The target is a calcineurin-like phosphoesterase domain-containing protein from Rhizobiaceae, and the sequence here may cover just one of its domains.

Target sequence: MAFVSHYFTADTHFQHPMMLKSRPFSSTDEMDRHVIDAWNSVVKDQDIVWHLGDFAAGDDKRTAQIFAQLKGRKRLILGNHDLDHSGGVRKGIAALAWDQPPTHYAEVKQDRERVILHHYAMRTWSASVHGSWHLYGHSHGRLPPYGRSRDCGVDCSDLGYAPATFQALTASMRDAEVVA

The binder is a 93-residue minibinder that starts as: MSERQVIMSIYINKKGEIHVKGNKNNIKILKKLLSEEDLKEILSLIDKQIKKLKKLRKEGKEKEKEEIIEKRGNKKVTIYSSKSFLFIYIEEE

The two are predicted to dock like this:
Amino acid sequence: MAFVSHYFTADTHFQHPMMLKSRPFSSTDEMDRHVIDAWNSVVKDQDIVWHLGDFAAGDDKRTAQIFAQLKGRKRLILGNHDLDHSGGVRKGIAALAWDQPPTHYAEVKQDRERVILHHYAMRTWSASVHGSWHLYGHSHGRLPPYGRSRDCGVDCSDLGYAPATFQALTASMRDAEVVA
Amino acid sequence: MSERQVIMSIYINKKGEIHVKGNKNNIKILKKLLSEEDLKEILSLIDKQIKKLKKLRKEGKEKEKEEIIEKRGNKKVTIYSSKSFLFIYIEEE
């Protein structure tokens, strides 16, 4: 019997050549392969992956090919690079087989704790004064944790380009102060 | 825990340079999950696999995929390699 795990990630930016300035890869093809392999090393077909935004740039056909290689049921929290000029979901992103319609915000339960999902780091979040958690992306590992909130994107120094469970993300944060 | 966690992500470029993503917190987690003797053995296997992959890449003989699975009590450590990439992940059975 396969247990369904929830994983969190962000800022994969598949195909995006600007990411080569801060990531060690020699080409976007090598970058994409590495991030796909990292994802598939932990995620199983039955698992749920919350992607907290900025999935891919570049060619829509290649984006679909990358998406098809990623294991798991994928759920998207929209980042700025997932949107077109009008604020709608880019056609190439909207066309992907997301496990549920992409949304800007979600609240989920992990280990009986409330977790607030948004692409951007929030200064305060729903039930933060009661010890709820916040996971985000966008900052590419540049923002230090703040209270019970952290970046979960692939660029974080402790994540190895791979999605992580709530337990893995918060293991070093159990003493984090509850903030307003 | 039946959930997997990547401890190290290693990329070997065309020049043979080694790029590691993983930090002190990951090592601290690993030390809590494994005895000192088991950790030493796992690190030795990782080093051996890095050297193997580096040599194969220089010779143009990169393999598509290889898994080395090491069980230590109720822990399973996997050293996964594919061409120029190596991932180390751990899970409880």

The site on the target takes in a helix running through E30, H34, D37 and S41, the loop around P24 and F25, the loop from V154 to A162, and a patch near F3, Y7 and Q167. Every structure and outcome below comes from prediction, and none has been measured. Each design is built from the best design so far and compared with it.

Q: Y80, on the binder's fourth strand, only grazes the target's D37. What does Y80K do?

A: It brings a large predicted gain and is kept. K80 just brushes the target's S41, while the binder's K83 comes near the like-charged target R33. These slight contacts do not explain the gain.

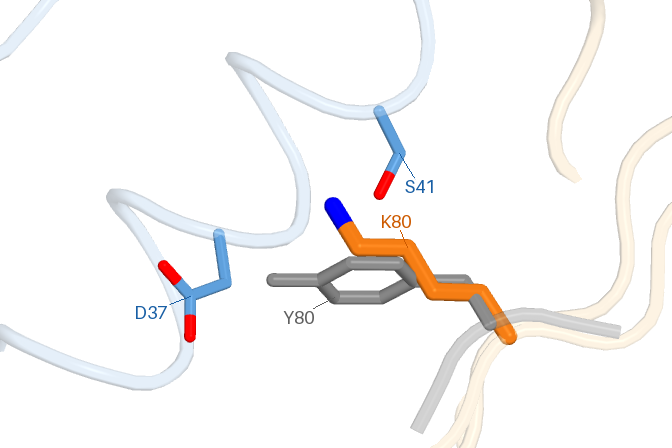
Y80K beside the target's D37 and S41, with the old side chain gray, the new one orange and target residues blue. The close-ups each come from a single predicted structure, whose polar contacts are dashed; the text follows the consensus of the predictions, so the two can differ.

Q: F87, on the binder's fifth strand, lies against the target's H34, D37 and A38. How does F87I fare?

A: The calculation favors it, and it is carried forward. I87 holds on to D37 and A38 but leaves H34, and the binder's K80 now hydrogen-bonds to the target's S41. A compact, branched side chain probably fits against this helix more easily than a ring.

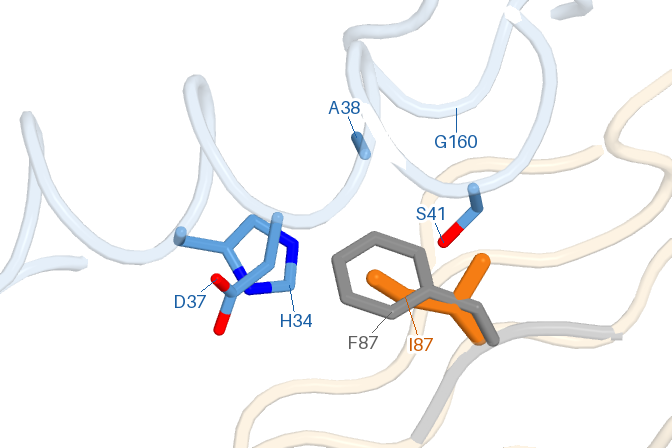
F87I with the target's H34, D37 and A38.

Q: Further along that strand, the binder's Y89 rests on the target's S41. What comes of Y89N?

A: A large predicted loss, so Y89 stays. N89 hydrogen-bonds to the backbone of S41, but the packing there disappears, and the binder's E3 lets go of the target's S5. A small polar group seems a poor substitute for a side chain with nonpolar surface.

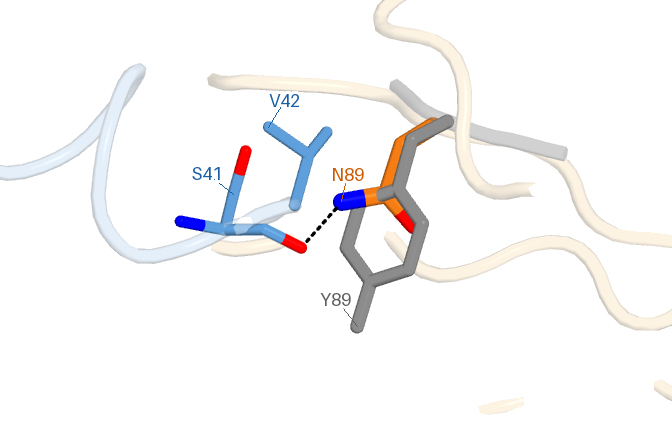
Y89N near the target's S41 and V42.

Q: R4, on the binder's first strand, hydrogen-bonds through its backbone to the target's Y7. It also bonds to the backbone of target S41, leans on V42 and sits near the like-charged K44. What about R4K?

A: The edit is predicted to be neutral and is not adopted. Of those contacts, K4 retains only V42, which suggests that arginine's hydrogen bonds add little overall, perhaps because the nearby positive charge offsets them.

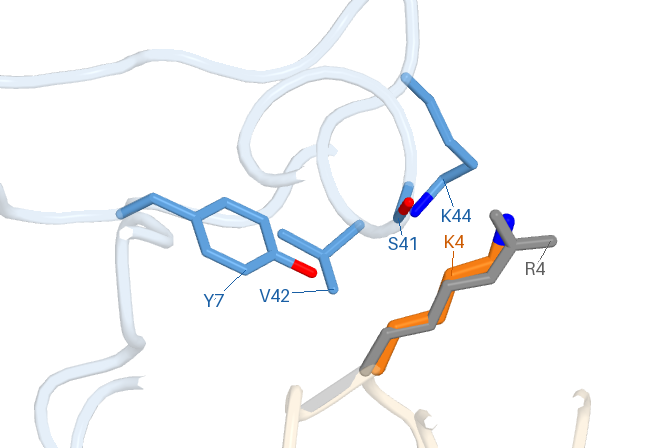
R4K among the target's Y7, S41, V42 and K44.

Q: N26, in the binder's first helix, hydrogen-bonds to the backbone of the target's D158. What happens with N26Y?

A: It is strongly disfavored by the calculation and dropped. Y26 finds no stable contact with the target. Asparagine's short amide probably meets the loop backbone in a way that a bulky ring cannot.

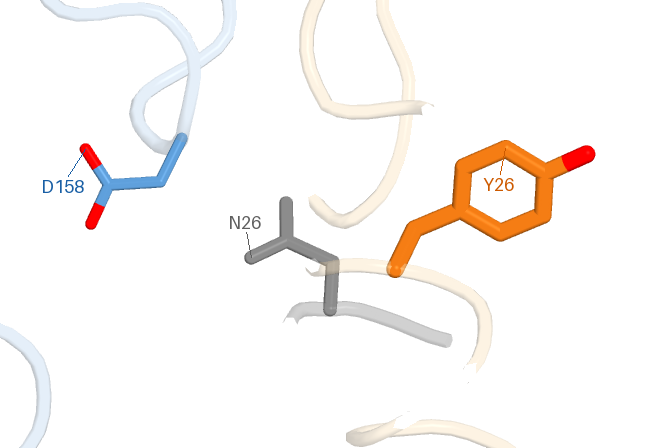
N26Y next to the target's D158.

Q: At the binder's N-terminus, M1 touches the target's F3, while E3 hydrogen-bonds to target S5 and lies against S5 and T165. How do M1Y and E3Y do together?

A: The pair is predicted to be beneficial, and both join the best design so far. Y1 stays on the target's F3 and adds a hydrogen bond to Q167, and Y3 settles on the target's T165 and Q167. The rings may cover this patch more fully, though this design cannot divide the credit between them.

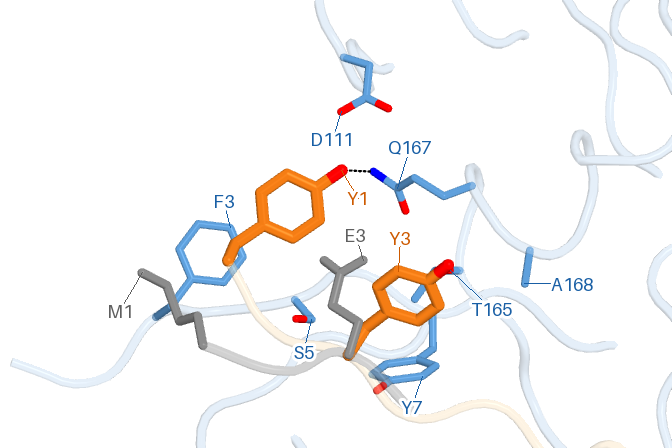
M1Y and E3Y with the target's F3, S5, T165 and Q167.

Q: The binder's I87 sits on the target's D37 and A38. What is the effect of I87Y?

A: The result is a large predicted loss, and isoleucine remains. Y87 reaches H34 and keeps A38 but loses D37. Farther away, the binder's Y1 and V6 come off the target's F3 and G160, so the larger ring may be nudging the whole binder out of place.

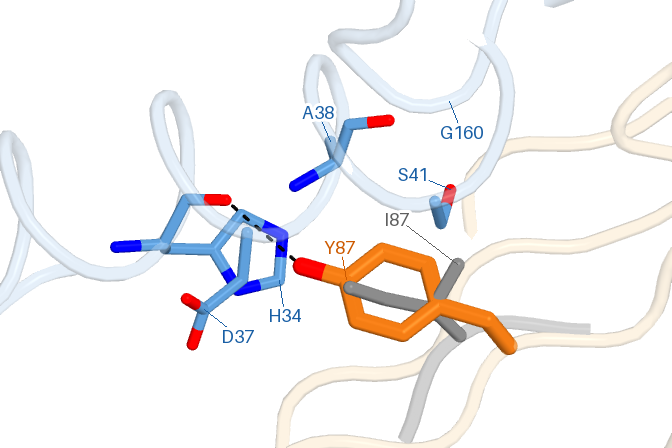
I87Y against the target's H34, D37 and A38.

Q: The binder's S9, on the first strand, hydrogen-bonds to the target's H34 and touches G160, and its R4 meets the target's Y7, S41 and V42. What if R4K and S9A are combined?

A: The combination is predicted to be deleterious and is set aside. K4 again holds only V42, and A9 keeps G160 without the bond to H34. Since R4K alone was neutral in an earlier design, S9A is the likelier cause.

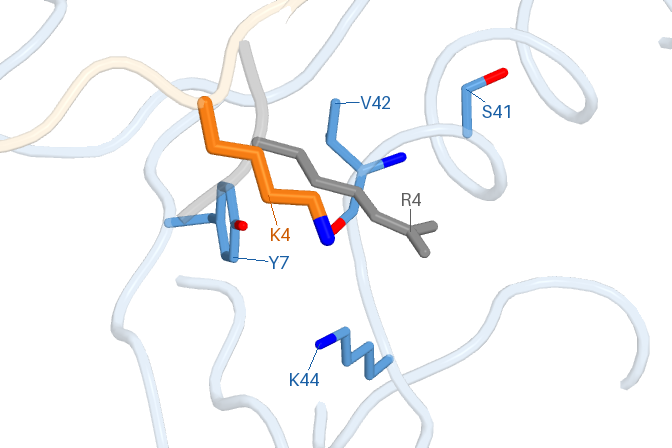
R4K, one edit of this pair, with the target's Y7, S41, V42 and K44.

Q: The binder's Y1 contacts the target's F3 and Q167, and its K80 hydrogen-bonds to target S41. What do Y1M and K80Y do?

A: The calculation sees no real difference, so Y1 and K80 stay. M1 keeps F3, and Y80 now packs against the target's D37 and hydrogen-bonds to it. Lysine's earlier advantage may therefore depend on its surroundings. The result also points to Y3 as the more useful N-terminal tyrosine, although the two edits here could be masking each other.

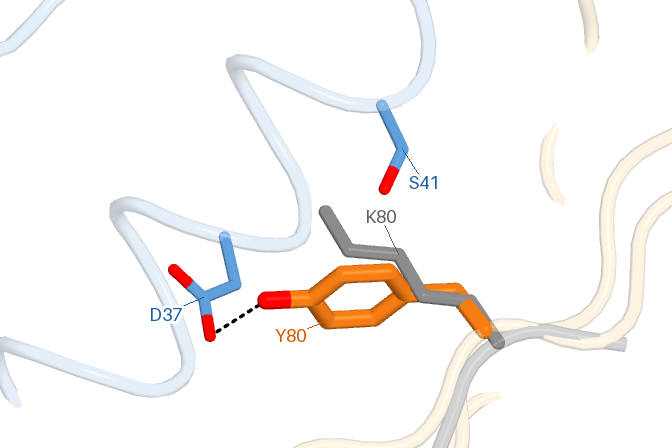
K80Y between the target's D37 and S41.

Q: On the binder's second strand, H19 touches the target's P24, and K21 lies along target D155, G160 and Y161, hydrogen-bonding to the D155 backbone. How do H19K and K21E fare?

A: They are predicted to be highly deleterious and are discarded. The binder can no longer be placed on the target with confidence. A glutamate facing the loop that carries the target's D155 and D158 is plausibly repelled, but H19K may share the blame.

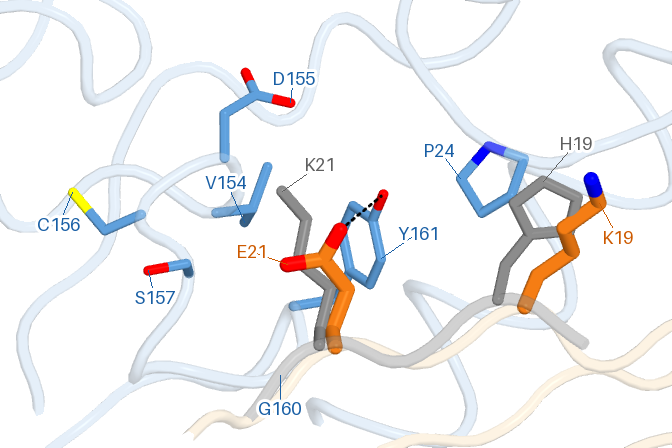
H19K and K21E near the target's P24, D155, G160 and Y161.

Q: The binder's S9 bonds to the target's H34 and rests on G160. What does S9A do by itself?

A: It gives a predicted loss and is not kept. A9 still touches G160 but has no hydroxyl to offer H34, and the binder's N23 loses its hydrogen bond to the target's S157. The serine appears to help seat the strand, and its removal is enough to account for the loss seen alongside R4K.

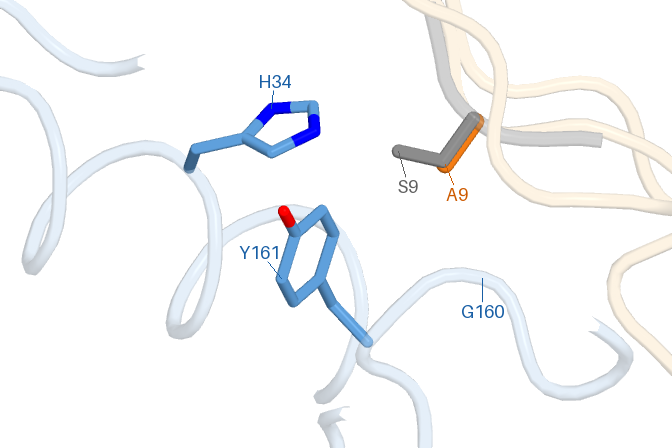
S9A with the target's H34, G160 and Y161.

Q: I10, on the binder's first strand, makes only glancing contact with the target's H34. What follows from I10T?

A: The calculation strongly disfavors it, and I10 is retained. T10 is just as marginal at the interface, yet the binder's N23 and N26 stop packing on the target's D158, and K80 loses its bond to target S41. Isoleucine may support the binder's own fold, a job for which threonine would be too small and polar.

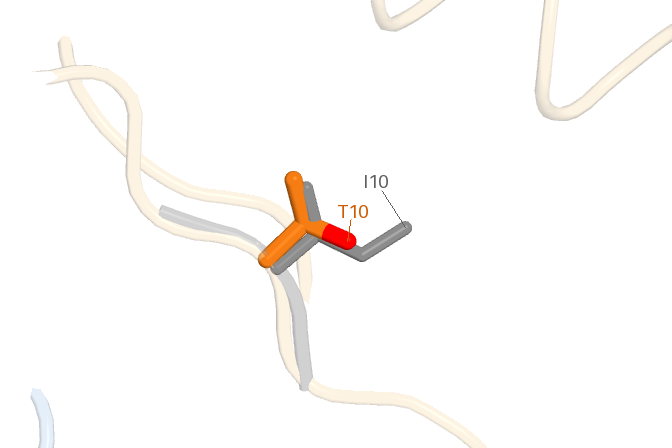
I10T, with no target residue near enough to be drawn.

Q: The binder's Y89 lies on the target's S41. How does Y89L compare?

A: No gain or loss is predicted, and tyrosine stays. L89 only skims the target's S41 and V42, while the binder's K80 packs on S41 in place of hydrogen-bonding to it. Set beside Y89N, this suggests that the position needs some hydrophobic bulk but no particular ring.

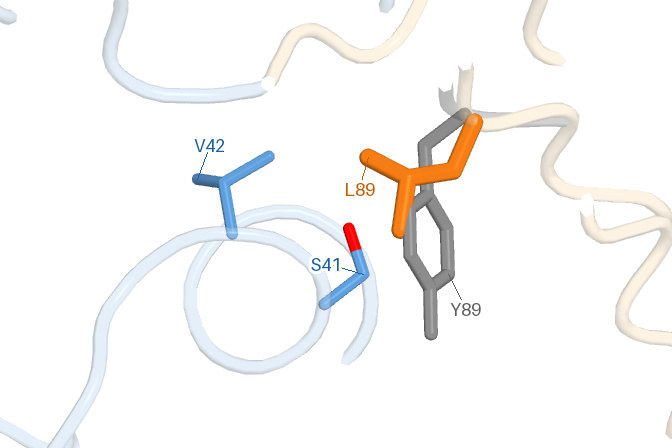
Y89L beside the target's S41 and V42.

Q: The binder's Y1 meets the target's F3 and Q167, and its K21 meets target D155, G160 and Y161. What comes of Y1M with K21F?

A: The pair is disfavored by the calculation and left behind. M1 keeps only F3. F21 spreads over the target's P24, F25, H34, G160 and Y161 but gives up D155. Y1M was tolerated in another pairing, so the likelier cost is losing lysine's charge and hydrogen bond at the acidic loop, despite the broader packing.

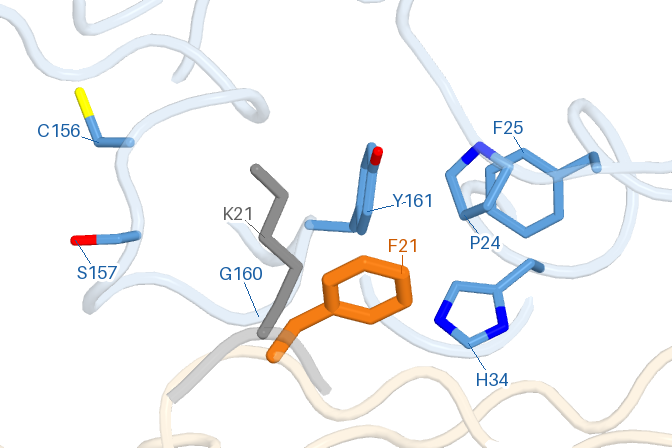
K21F among the target's P24, F25, H34, G160 and Y161.

Q: With the binder's I87 on the target's D37 and A38, what does I87F do in the present design?

A: A loss is predicted, and I87 stays. F87 regains H34, but the binder's Y1 and V6 leave the target's F3 and G160, as they did with tyrosine here. Both rings seem too bulky, with tyrosine's extra hydroxyl perhaps making the fit worse.

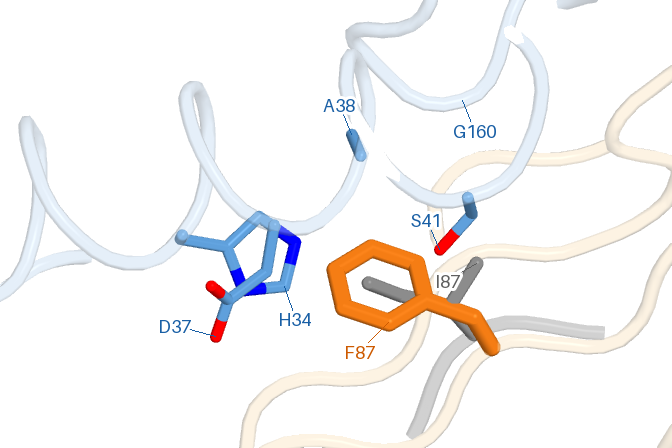
I87F against the target's H34, D37 and A38.

Q: On the binder's first strand, Y11 packs against the target's P24, F25 and E30 and hydrogen-bonds to S26 and E30, while N13 scarcely reaches target S26. What happens with Y11M and N13E?

A: There is a large predicted loss, and neither edit is kept. The prediction yields no reliable placement of the binder. Methionine lacks both the ring and the hydroxyl that Y11 uses, which is a likely cause, but a new negative charge in the region of the target's E30 could also contribute.

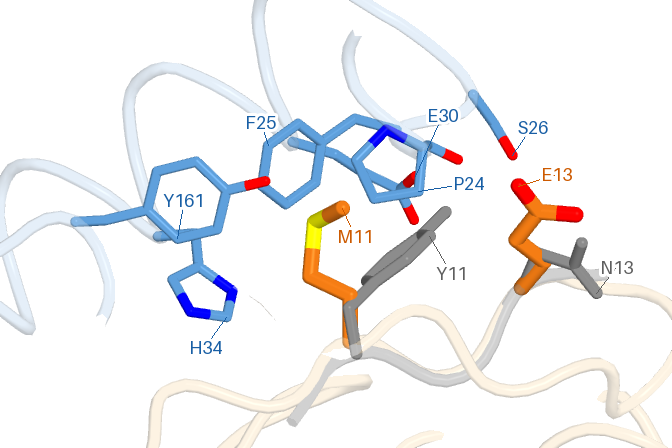
Y11M and N13E laid onto the earlier design's pose, with the target's P24, F25, S26 and E30.

Q: The binder's I10 hardly reaches the target's H34. What is the effect of I10F?

A: It is predicted to be deleterious, though less so than threonine, and is dropped. F10 makes the same faint contact, and the binder's N26 again stops packing on the target's D158. The position probably needs the right shape within the binder as well as hydrophobicity.

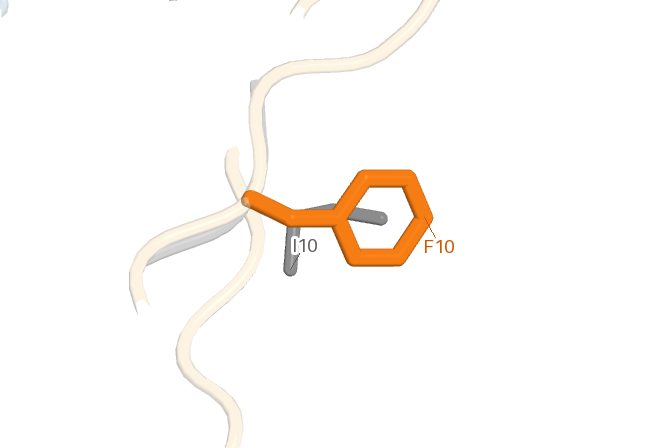
I10F, with no target residue close enough to appear.

Q: Q5, on the binder's first strand, rests on the target's A168. How does Q5V fare?

A: The calculation disfavors it, so glutamine remains. V5 still touches A168, while the binder's N26 and F85 lose their packing on the target's D158 and D37. The local contact offers no clear explanation.

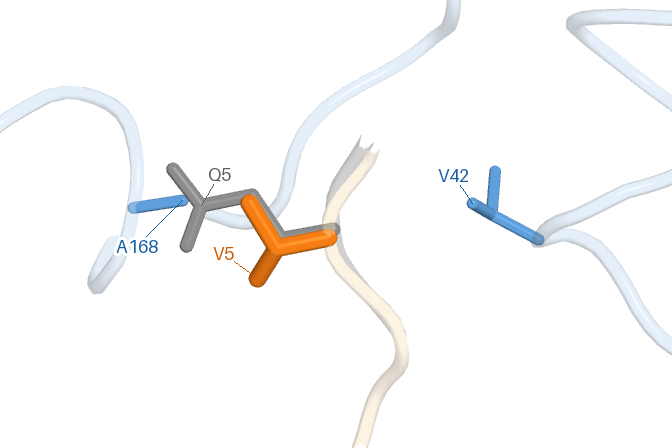
Q5V near the target's V42 and A168.

The best design overall carries M1Y, E3Y, Y80K and F87I. It shows a large predicted gain over the start, and its interface is modelled with confidence.

Its sequence is: YSYRQVIMSIYINKKGEIHVKGNKNNIKILKKLLSEEDLKEILSLIDKQIKKLKKLRKEGKEKEKEEIIEKRGNKKVTIKSSKSFLIIYIEEE

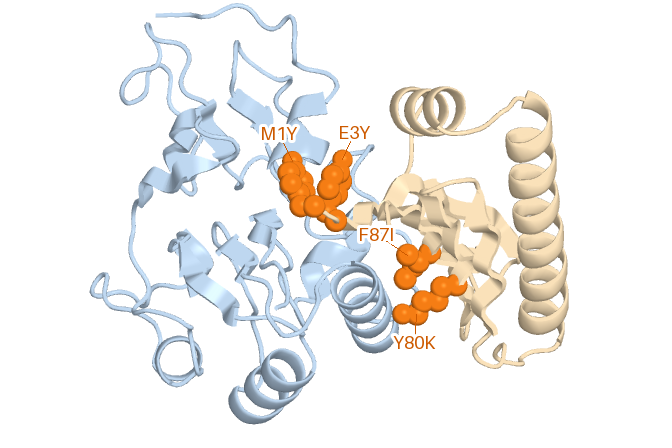
The whole final complex, with the target pale blue, the binder pale orange and the side chains that differ from the start as orange spheres.

Q: What does this target want from a binder?

A: The predictions favor a binder that meets the target's acidic loop with well-placed polar groups: lysine at binder position 21 for the D155 backbone and asparagine at 26 for the D158 backbone. On the first strand, they favor serine at 9 to bond with the target's H34, glutamine over valine at 5, and tyrosine at 11 against the target's P24, F25, S26 and E30. The evidence for binder positions 11 and 21 comes only from paired edits.

Along the target's helix, the predictions favor compact isoleucine at binder position 87 and a sizeable hydrophobic side chain, tyrosine or leucine, at 89. Tyrosines at binder positions 1 and 3 are favored together near the target's T165 and Q167, with position 3 possibly mattering more. Binder position 4 accepts arginine or lysine, and the advantage of lysine at 80 seems to depend on context. Isoleucine is preferred at 10, although it hardly touches the target.

The predictions argue against rings at binder positions 26 and 87, a small polar residue at 89, alanine at 9, threonine or phenylalanine at 10, and probably an acidic or aromatic residue at 21. Throughout, a side chain that fits seems to count for more than one that simply touches more of the target.